# Substitutions in a minibinder against a bacterial TIR domain

The target is a TIR domain-containing protein from Pseudomonadota.

Target sequence: MPIRTDTLRAAGQRTKTFGPRTLTEARTQGAKTAFLCHSHRDADLAKGLVHFLAKAGWSVYIDWEDATMPDKPNRETATKIQQKIKELHYFLFLAMANSMASRWCPWEIGYADGQKPTGQLLIVPTTDGSSTHGNEYLQLYRRVDLGGQGSVEVWQPGQIYASVPIWSL

Starting binder sequence: QSEFFKNMKEMFKEMIEEIAKKSPKTAEIMEKLFKELFSKAESASDEQRAPLYRAFLRLFRVAFELILESQ

Predicted starting complex, target first:
Amino acid sequence: MPIRTDTLRAAGQRTKTFGPRTLTEARTQGAKTAFLCHSHRDADLAKGLVHFLAKAGWSVYIDWEDATMPDKPNRETATKIQQKIKELHYFLFLAMANSMASRWCPWEIGYADGQKPTGQLLIVPTTDGSSTHGNEYLQLYRRVDLGGQGSVEVWQPGQIYASVPIWSL
Amino acid sequence: QSEFFKNMKEMFKEMIEEIAKKSPKTAEIMEKLFKELFSKAESASDEQRAPLYRAFLRLFRVAFELILESQ
């Protein structure tokens, strides 16, 4: 099932982020690293996802310097993002109305697809109860959702019957 | 029409207009390629759609990078 936006919002309102915030910190602590493609308008929900992934031993990089990035791409911003996508092991796309409508996100996804094995691209579909986002990308890439007790589960493209916990990646 | 295709259509329209300011010929080529992909996607089965989504992402990247180079 898609992750509910109210679940992410509640998690994002909790206290400090767990785990490392940089690649260097992640390497020192042995954490898995991921770039989180999202809209800066959804920063509170992105923090919620970081909370669940940190509990599973993942370090999710959110570049807060890029939270003020314009809707239109520019060369300097694009270069910084490309470097981070290459440096971090996994690529995550938090699919919401804002990210699905951003020119920014399909370019980041397309770049990651060209740089990484397909299995390192993960889609986080979401729902607010009336709308669900990200379904089209699930034809290509693995799905992330929450299981019981807030466990983070990963599904192969098009699979509905079996998942593995994200810590087993 | 799906959310992906609605948004992609709007974003490509905007990018093609921006490209046309520097190269009307390039914008014409990009528009033809997009329309061909979109037509195929409308008639595609679920199994045929996955390669088309990747093709959209690749064409989107070309358009996006043309705009970056023009800045």

All structures and binding outcomes described here come from computation, and none from measurement.

## Step 1: E3Q, F64I, I67L

With E3Q, F64I and I67L, predicted affinity falls sharply from the starting design, our first reference. In binder helix 1, Glu3 lies against target Met100 and His133, hydrogen-bonds to His133 and makes a backbone hydrogen bond to Glu136. Gln3 holds none of this, and binder Ser2 also lets go of target Glu136. In helix 3, Ile64 keeps target Trp107 and meets Trp104 but gives up Pro73 and Arg103, while position 67 has little contact to lose. The damage could come from either helix.

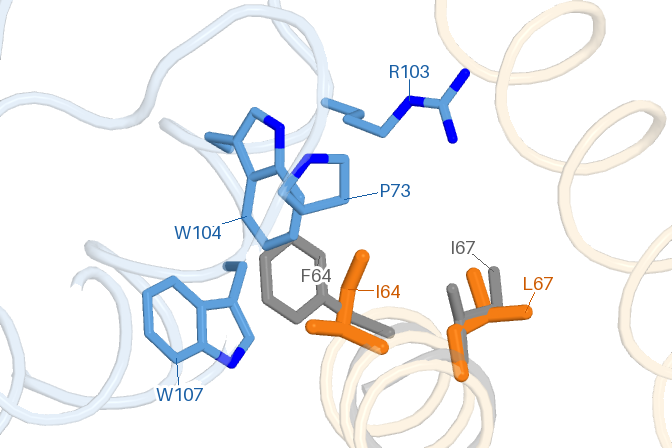
F64I and I67L near target Pro73, Arg103, Trp104 and Trp107, with old side chains gray, new ones orange and target residues blue. Here and below, any dashes link polar atoms that lie close in one sampled model; the text counts only contacts that most of the models share.

## Step 2: E18F, F60M, R61Y

The combination of E18F, F60M and R61Y is expected to hurt badly. Phe18 cannot replace the glutamate's salt bridge to target Arg103, and Met60 finds no stable hold where the phenyl ring rests on target Arg103, Pro106 and Trp107. Tyr61 retains the arginine's partners, target Trp107 and Tyr111, so suspicion falls mainly on the other two substitutions.

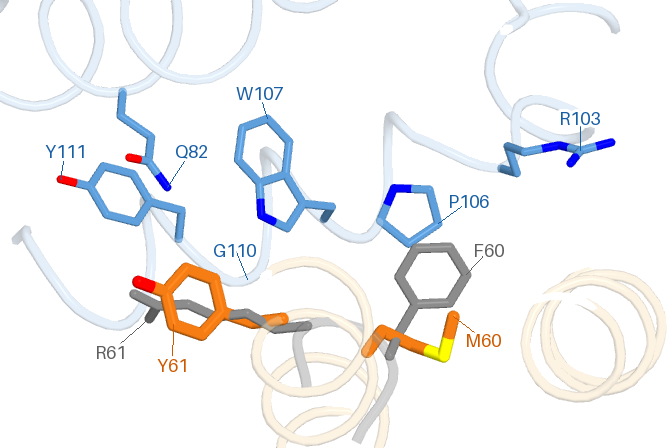
R61Y and F60M with target Arg103, Pro106, Trp107 and Tyr111.

## Step 3: E3Q

On its own, E3Q underperforms the reference in silico. Glutamine is nearly the same shape as glutamate, yet the contacts with target Met100, His133 and Glu136 disappear again, suggesting that this site needs the carboxylate. The drop is smaller than in step 1, so the helix 3 substitutions there probably add a cost of their own.

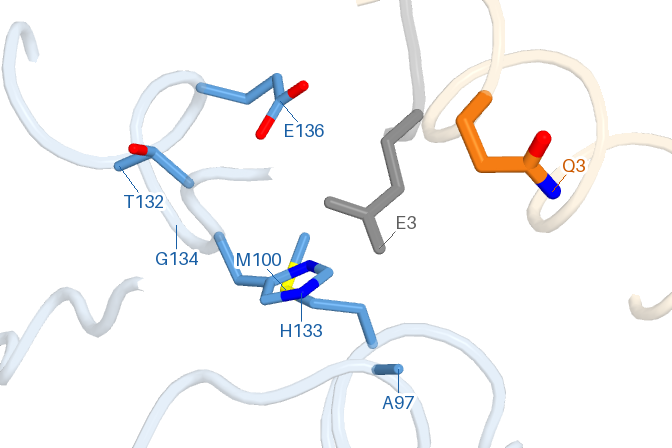
E3Q beside target Met100, His133 and Glu136.

## Step 4: E3V

E3V is predicted to weaken binding greatly. Valine's short, nonpolar side chain cannot hydrogen-bond to target His133 and only grazes Glu136. Binder Ser2 and Asn7 lose contacts too, as though Glu3 pins down the whole start of the helix.

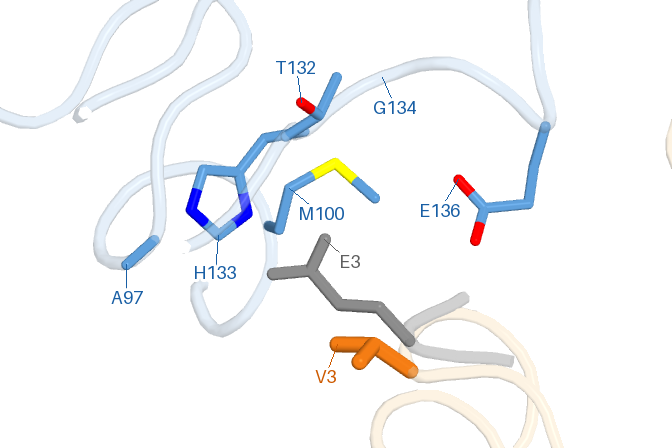
E3V with target Met100, His133 and Glu136.

## Step 5: F60Y

Predicted affinity rises with F60Y. Tyrosine preserves the ring's contacts with target Arg103, Pro106 and Trp107 and adds a hydrogen bond to the Arg103 backbone. The gain plausibly comes from a hydroxyl finding a partner at no cost to the existing fit. This design becomes the reference, and Tyr60 is carried forward.

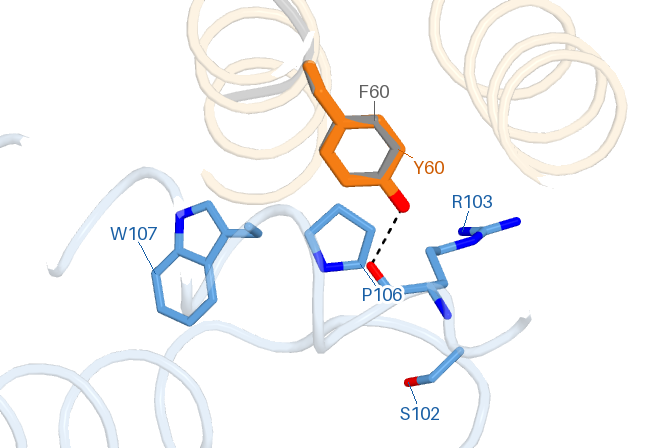
F60Y among target Ser102, Arg103, Pro106 and Trp107.

## Step 6: Y53K

Y53K underperforms the new reference in silico by a wide margin. Binder Tyr53, in helix 3, leans on target Glu136, whereas lysine hydrogen-bonds to that residue's backbone and to target Gln139. Bonds from a flexible chain apparently do not make up for a broad, rigid ring. Binder Glu3 also loses its bond to target His133.

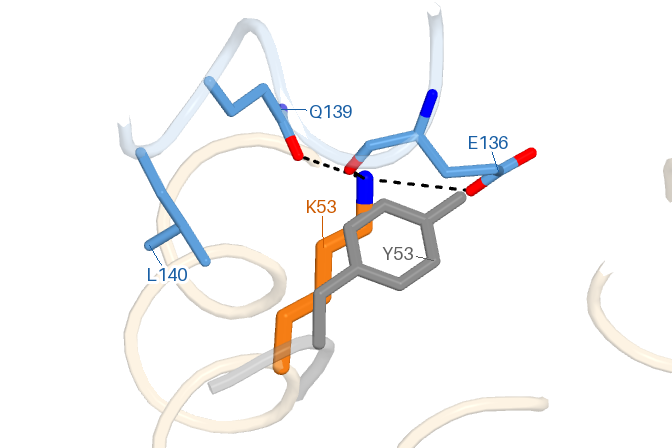
Y53K next to target Glu136, Gln139 and Leu140.

## Step 7: N7T, E18R, F64L

Together, N7T, E18R and F64L are predicted to weaken binding severely. Thr7 still touches target Ala101 but lacks the asparagine's hydrogen bond to the Met100 backbone. Arg18 reverses a charge, removing the salt bridge to target Arg103. Leu64 keeps target Pro73 and Trp107 but no longer reaches Arg103 or Trp104. Each substitution gives something up, and their shares cannot be separated.

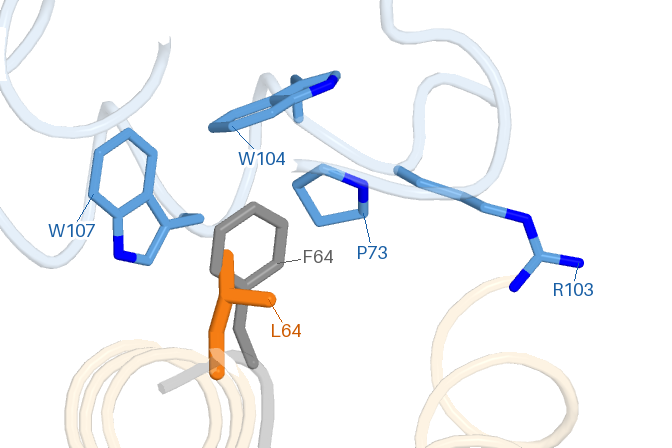
F64L with target Pro73, Arg103, Trp104 and Trp107.

## Step 8: M11N, M15T, E18D

The design carrying M11N, M15T and E18D outperforms the reference in silico. Along helix 1, Met11 sits against target Ser102 and Pro106, and Met15 against target Arg103. Their replacements make hydrogen bonds, Asn11 to the Ser102 backbone and Thr15 to Arg103. Asp18 keeps the salt bridge to target Arg103 and adds one to Lys72.

Short polar side chains seem to suit this basic patch, although no single substitution can take the credit. All three join Tyr60 in the new reference.

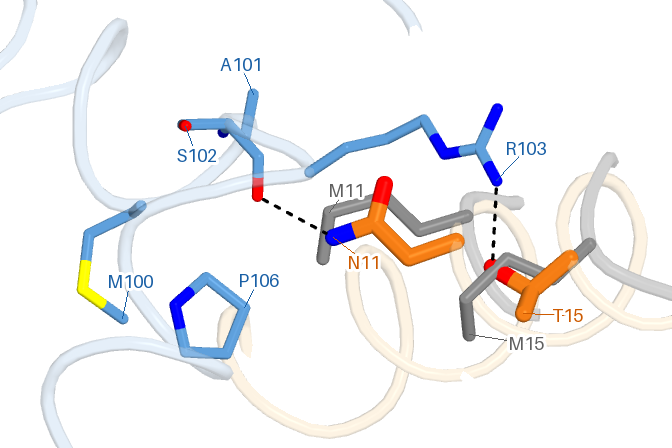
M11N and M15T alongside target Ser102, Arg103 and Pro106.

## Step 9: M8Q

Predicted affinity falls steeply with M8Q. Binder Met8 only brushes target Pro106, and glutamine is similarly peripheral, so direct contacts explain little. Binder Asn11 shifts its hydrogen bond from the backbone of target Ser102 to that of Ala101, hinting that methionine helps to seat helix 1.

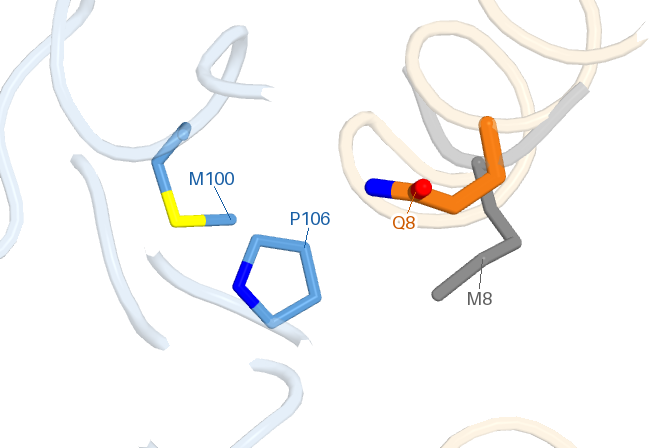
M8Q near target Met100 and Pro106.

## Step 10: A50P, R61K, I67V

A50P, R61K and I67V leave predicted affinity essentially unchanged. All three helix 3 positions keep their target partners: Gln139 for position 50, Trp107 and Tyr111 for 61, and Pro73 for 67. Lysine, like arginine, offers a long, positively charged chain to the aromatic rings. The reference stays as it is.

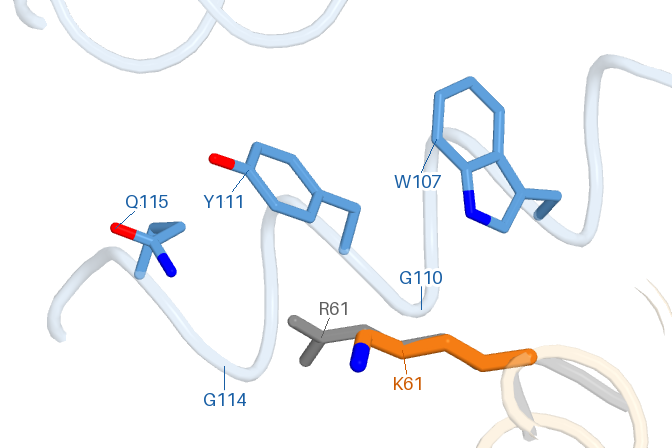
R61K beside target Trp107 and Tyr111.

## Step 11: E3R, E14D, Q71F

E3R, E14D and Q71F are expected to hurt considerably as a set. Arg3 loses the glutamate's hold on target Met100, His133 and Glu136. Asp14 appears too short to keep the salt bridge to target Arg103. At the binder's C-terminus, Phe71 forfeits the glutamine's hydrogen bonds to the backbone of target Pro73 and Arg75. Any of these losses could contribute.

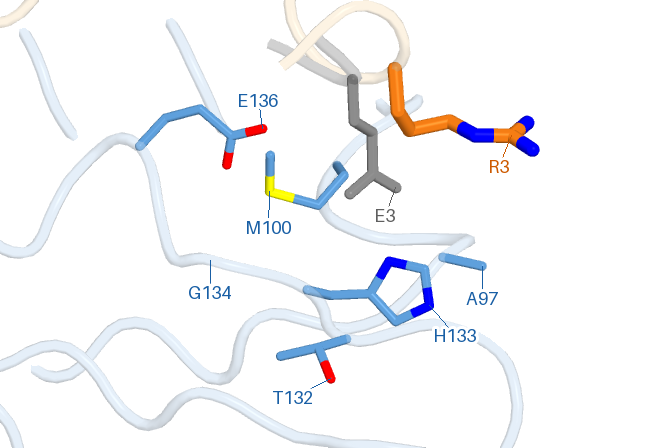
E3R with target Met100, His133 and Glu136.

## Step 12: E3D, N7M, E65S

With E3D, N7M and E65S, predicted affinity falls a long way. Asp3 retains the hydrogen bonds to target His133 and Glu136, consistent with a preference for a carboxylate, though it no longer nestles against the histidine. Met7 reaches target Pro106 but sacrifices the bond to the Met100 backbone. Ser65 loses the glutamate's hydrogen bond and close contact with target Trp107. Whether aspartate alone would serve at position 3 remains open.

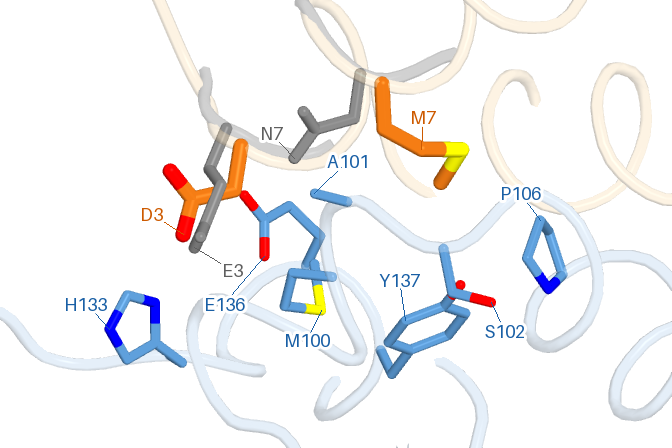
E3D and N7M among target Met100, Ala101, Pro106, His133 and Glu136.

## Step 13: N7F

N7F is predicted to weaken binding. The ring spreads over target Ala101, Ser102, Arg103 and Pro106, but the hydrogen bond to the Met100 backbone goes, as does the one from binder Asn11 to target Ser102. Wider contact seems a poor exchange for pairing with the target's main chain.

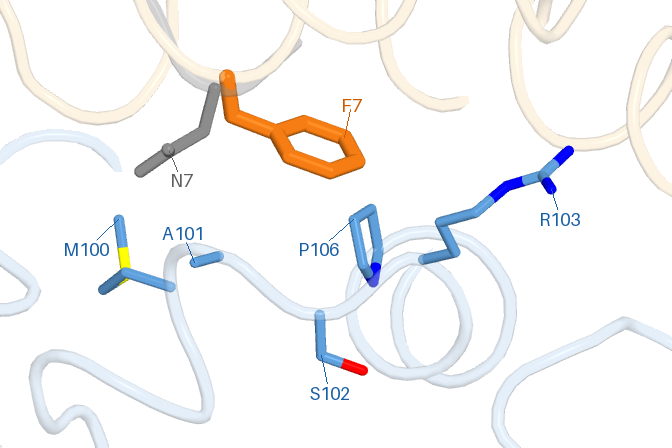
N7F with target Met100, Ala101, Ser102, Arg103 and Pro106.

## Step 14: D46P, I67V, E69K

The design with D46P, I67V and E69K performs about as well as the reference in silico and is not adopted. Positions 46 and 69 lie at the fringe of the interface, where proline just reaches target Gln139 and either charge only skims target Arg75. Val67 meets target Pro73 as isoleucine does.

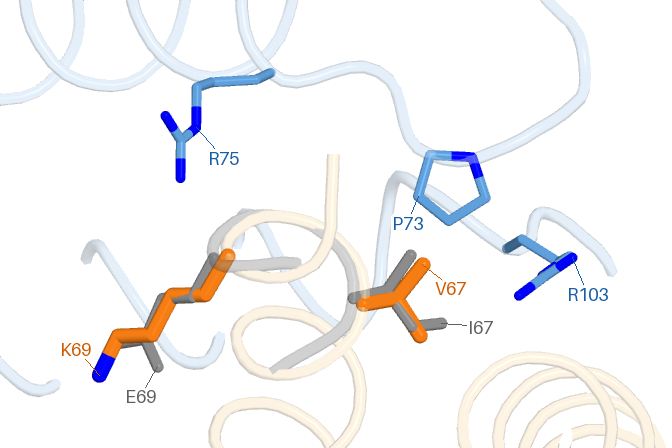
I67V and E69K near target Pro73, Arg75 and Arg103.

## Step 15: M8K

M8K underperforms heavily in silico. Lysine gains a hydrogen bond to the backbone of target Met100, where methionine offers only a glancing touch on Pro106, while binder Glu65 loses close contact with target Trp107. Since glutamine also fares poorly, position 8 may need a hydrophobic residue to support the binder's own fold, which the interface contacts cannot confirm.

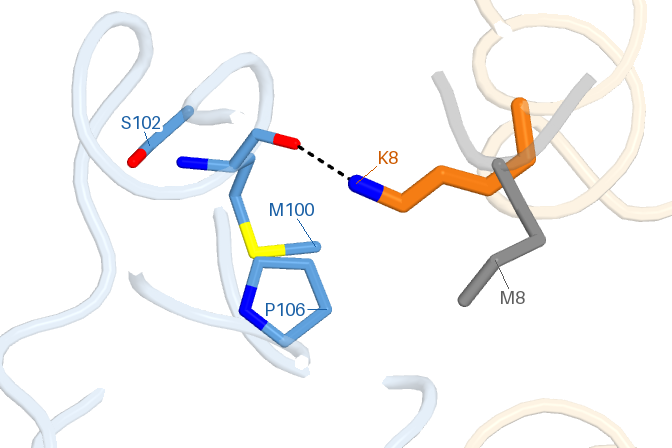
M8K beside target Met100, Ser102 and Pro106.

## Step 16: F4L

F4L is expected to hurt. Leucine keeps the backbone hydrogen bond to target Glu136 and still lies against Glu136 and Tyr137. The losses appear further along helix 1, where binder Asn7, Asn11 and Thr15 shed interactions with target Met100, Ser102 and Arg103, respectively. The larger ring may help set the angle of the helix.

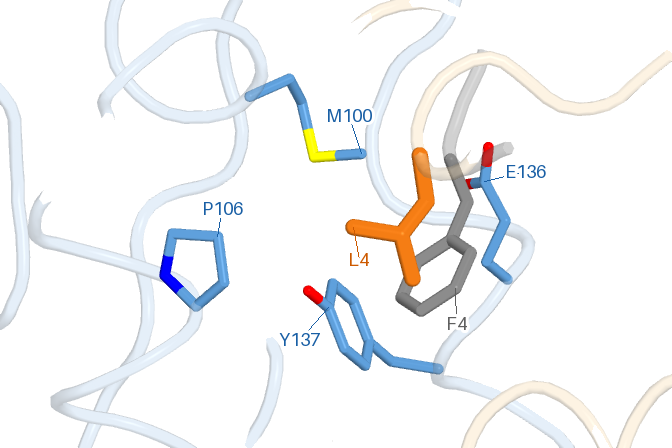
F4L with target Met100, Pro106, Glu136 and Tyr137.

## Step 17: N11L

Predicted affinity holds roughly steady with N11L, and the reference keeps Asn11. Leucine trades the hydrogen bond to the backbone of target Ser102 for nonpolar contact across Ser102, Arg103 and Pro106. That bond therefore looks replaceable, and may not be what drives the gain in step 8.

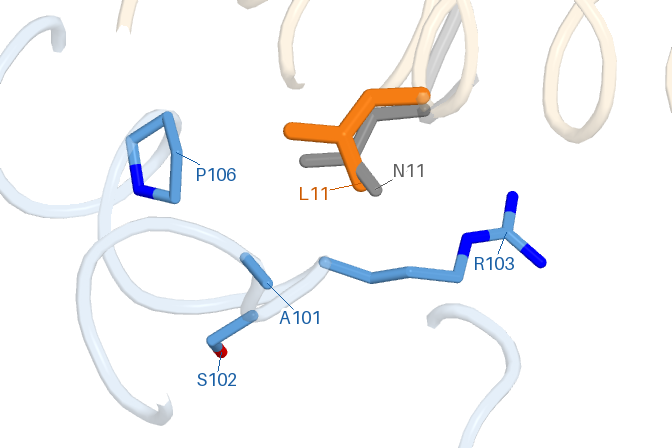
N11L next to target Ser102, Arg103 and Pro106.

## Step 18: F12L, R61K, I67V

F12L, R61K and I67V are expected neither to help nor to hurt appreciably, and are not kept. Position 12, in helix 1, has no lasting contact with the target as either residue. Lys61 again preserves the contacts with target Trp107 and Tyr111, and Val67 the one with target Pro73.

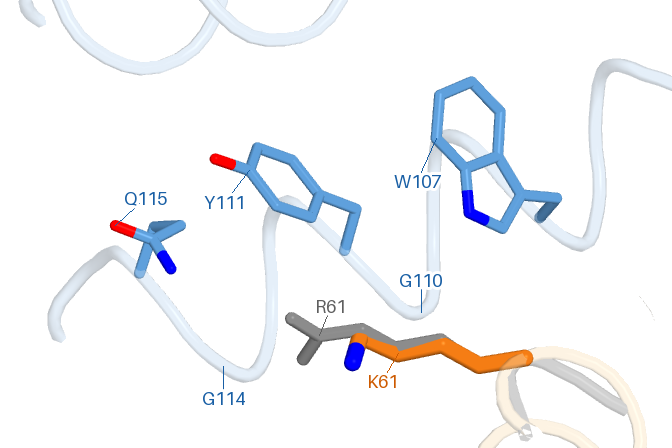
R61K with target Trp107, Gly110 and Tyr111.

## The best design

The best design is the reference from step 8, carrying M11N, M15T, E18D and F60Y. It far outperforms the starting design in silico, and its interface is predicted with confidence.

Final binder sequence: QSEFFKNMKENFKETIEDIAKKSPKTAEIMEKLFKELFSKAESASDEQRAPLYRAFLRLYRVAFELILESQ

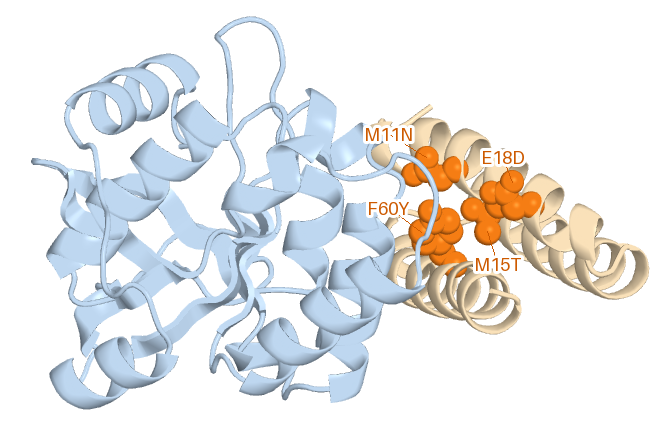
The final complex, with the target pale blue, the binder pale orange and side chains that differ from the start as orange spheres.

## What this target wants from a binder

At the start of helix 1, the predictions favor glutamate at position 3 for target His133, phenylalanine at 4 against Glu136 and Tyr137, and asparagine at 7 for the Met100 backbone. Further along, they favor polar and acidic side chains around target Arg103 and Lys72, supplied by binder Glu14, Thr15 and Asp18, though that evidence comes from combined substitutions. Position 11 accepts asparagine or leucine.

On helix 3, they favor aromatic rings: binder Tyr53 against target Glu136, binder Phe64 against target Pro73, Trp104 and Trp107, and binder Tyr60, which covers target Pro106 and Trp107 while bonding to the Arg103 backbone. Position 61 tolerates lysine, and 67 valine. Binder Arg54, salt-bridged to target Asp113, and binder Leu57 and Leu68 also line the interface but are untested.

The predictions argue against removing the acid at 3, shrinking the ring at 4, placing a bulky hydrophobe at 7, making Met8 polar or putting lysine at 53. Designs that give up a salt bridge to target Arg103 also fare badly, always alongside other changes. A new hydrogen bond seems most likely to help when the surrounding fit survives.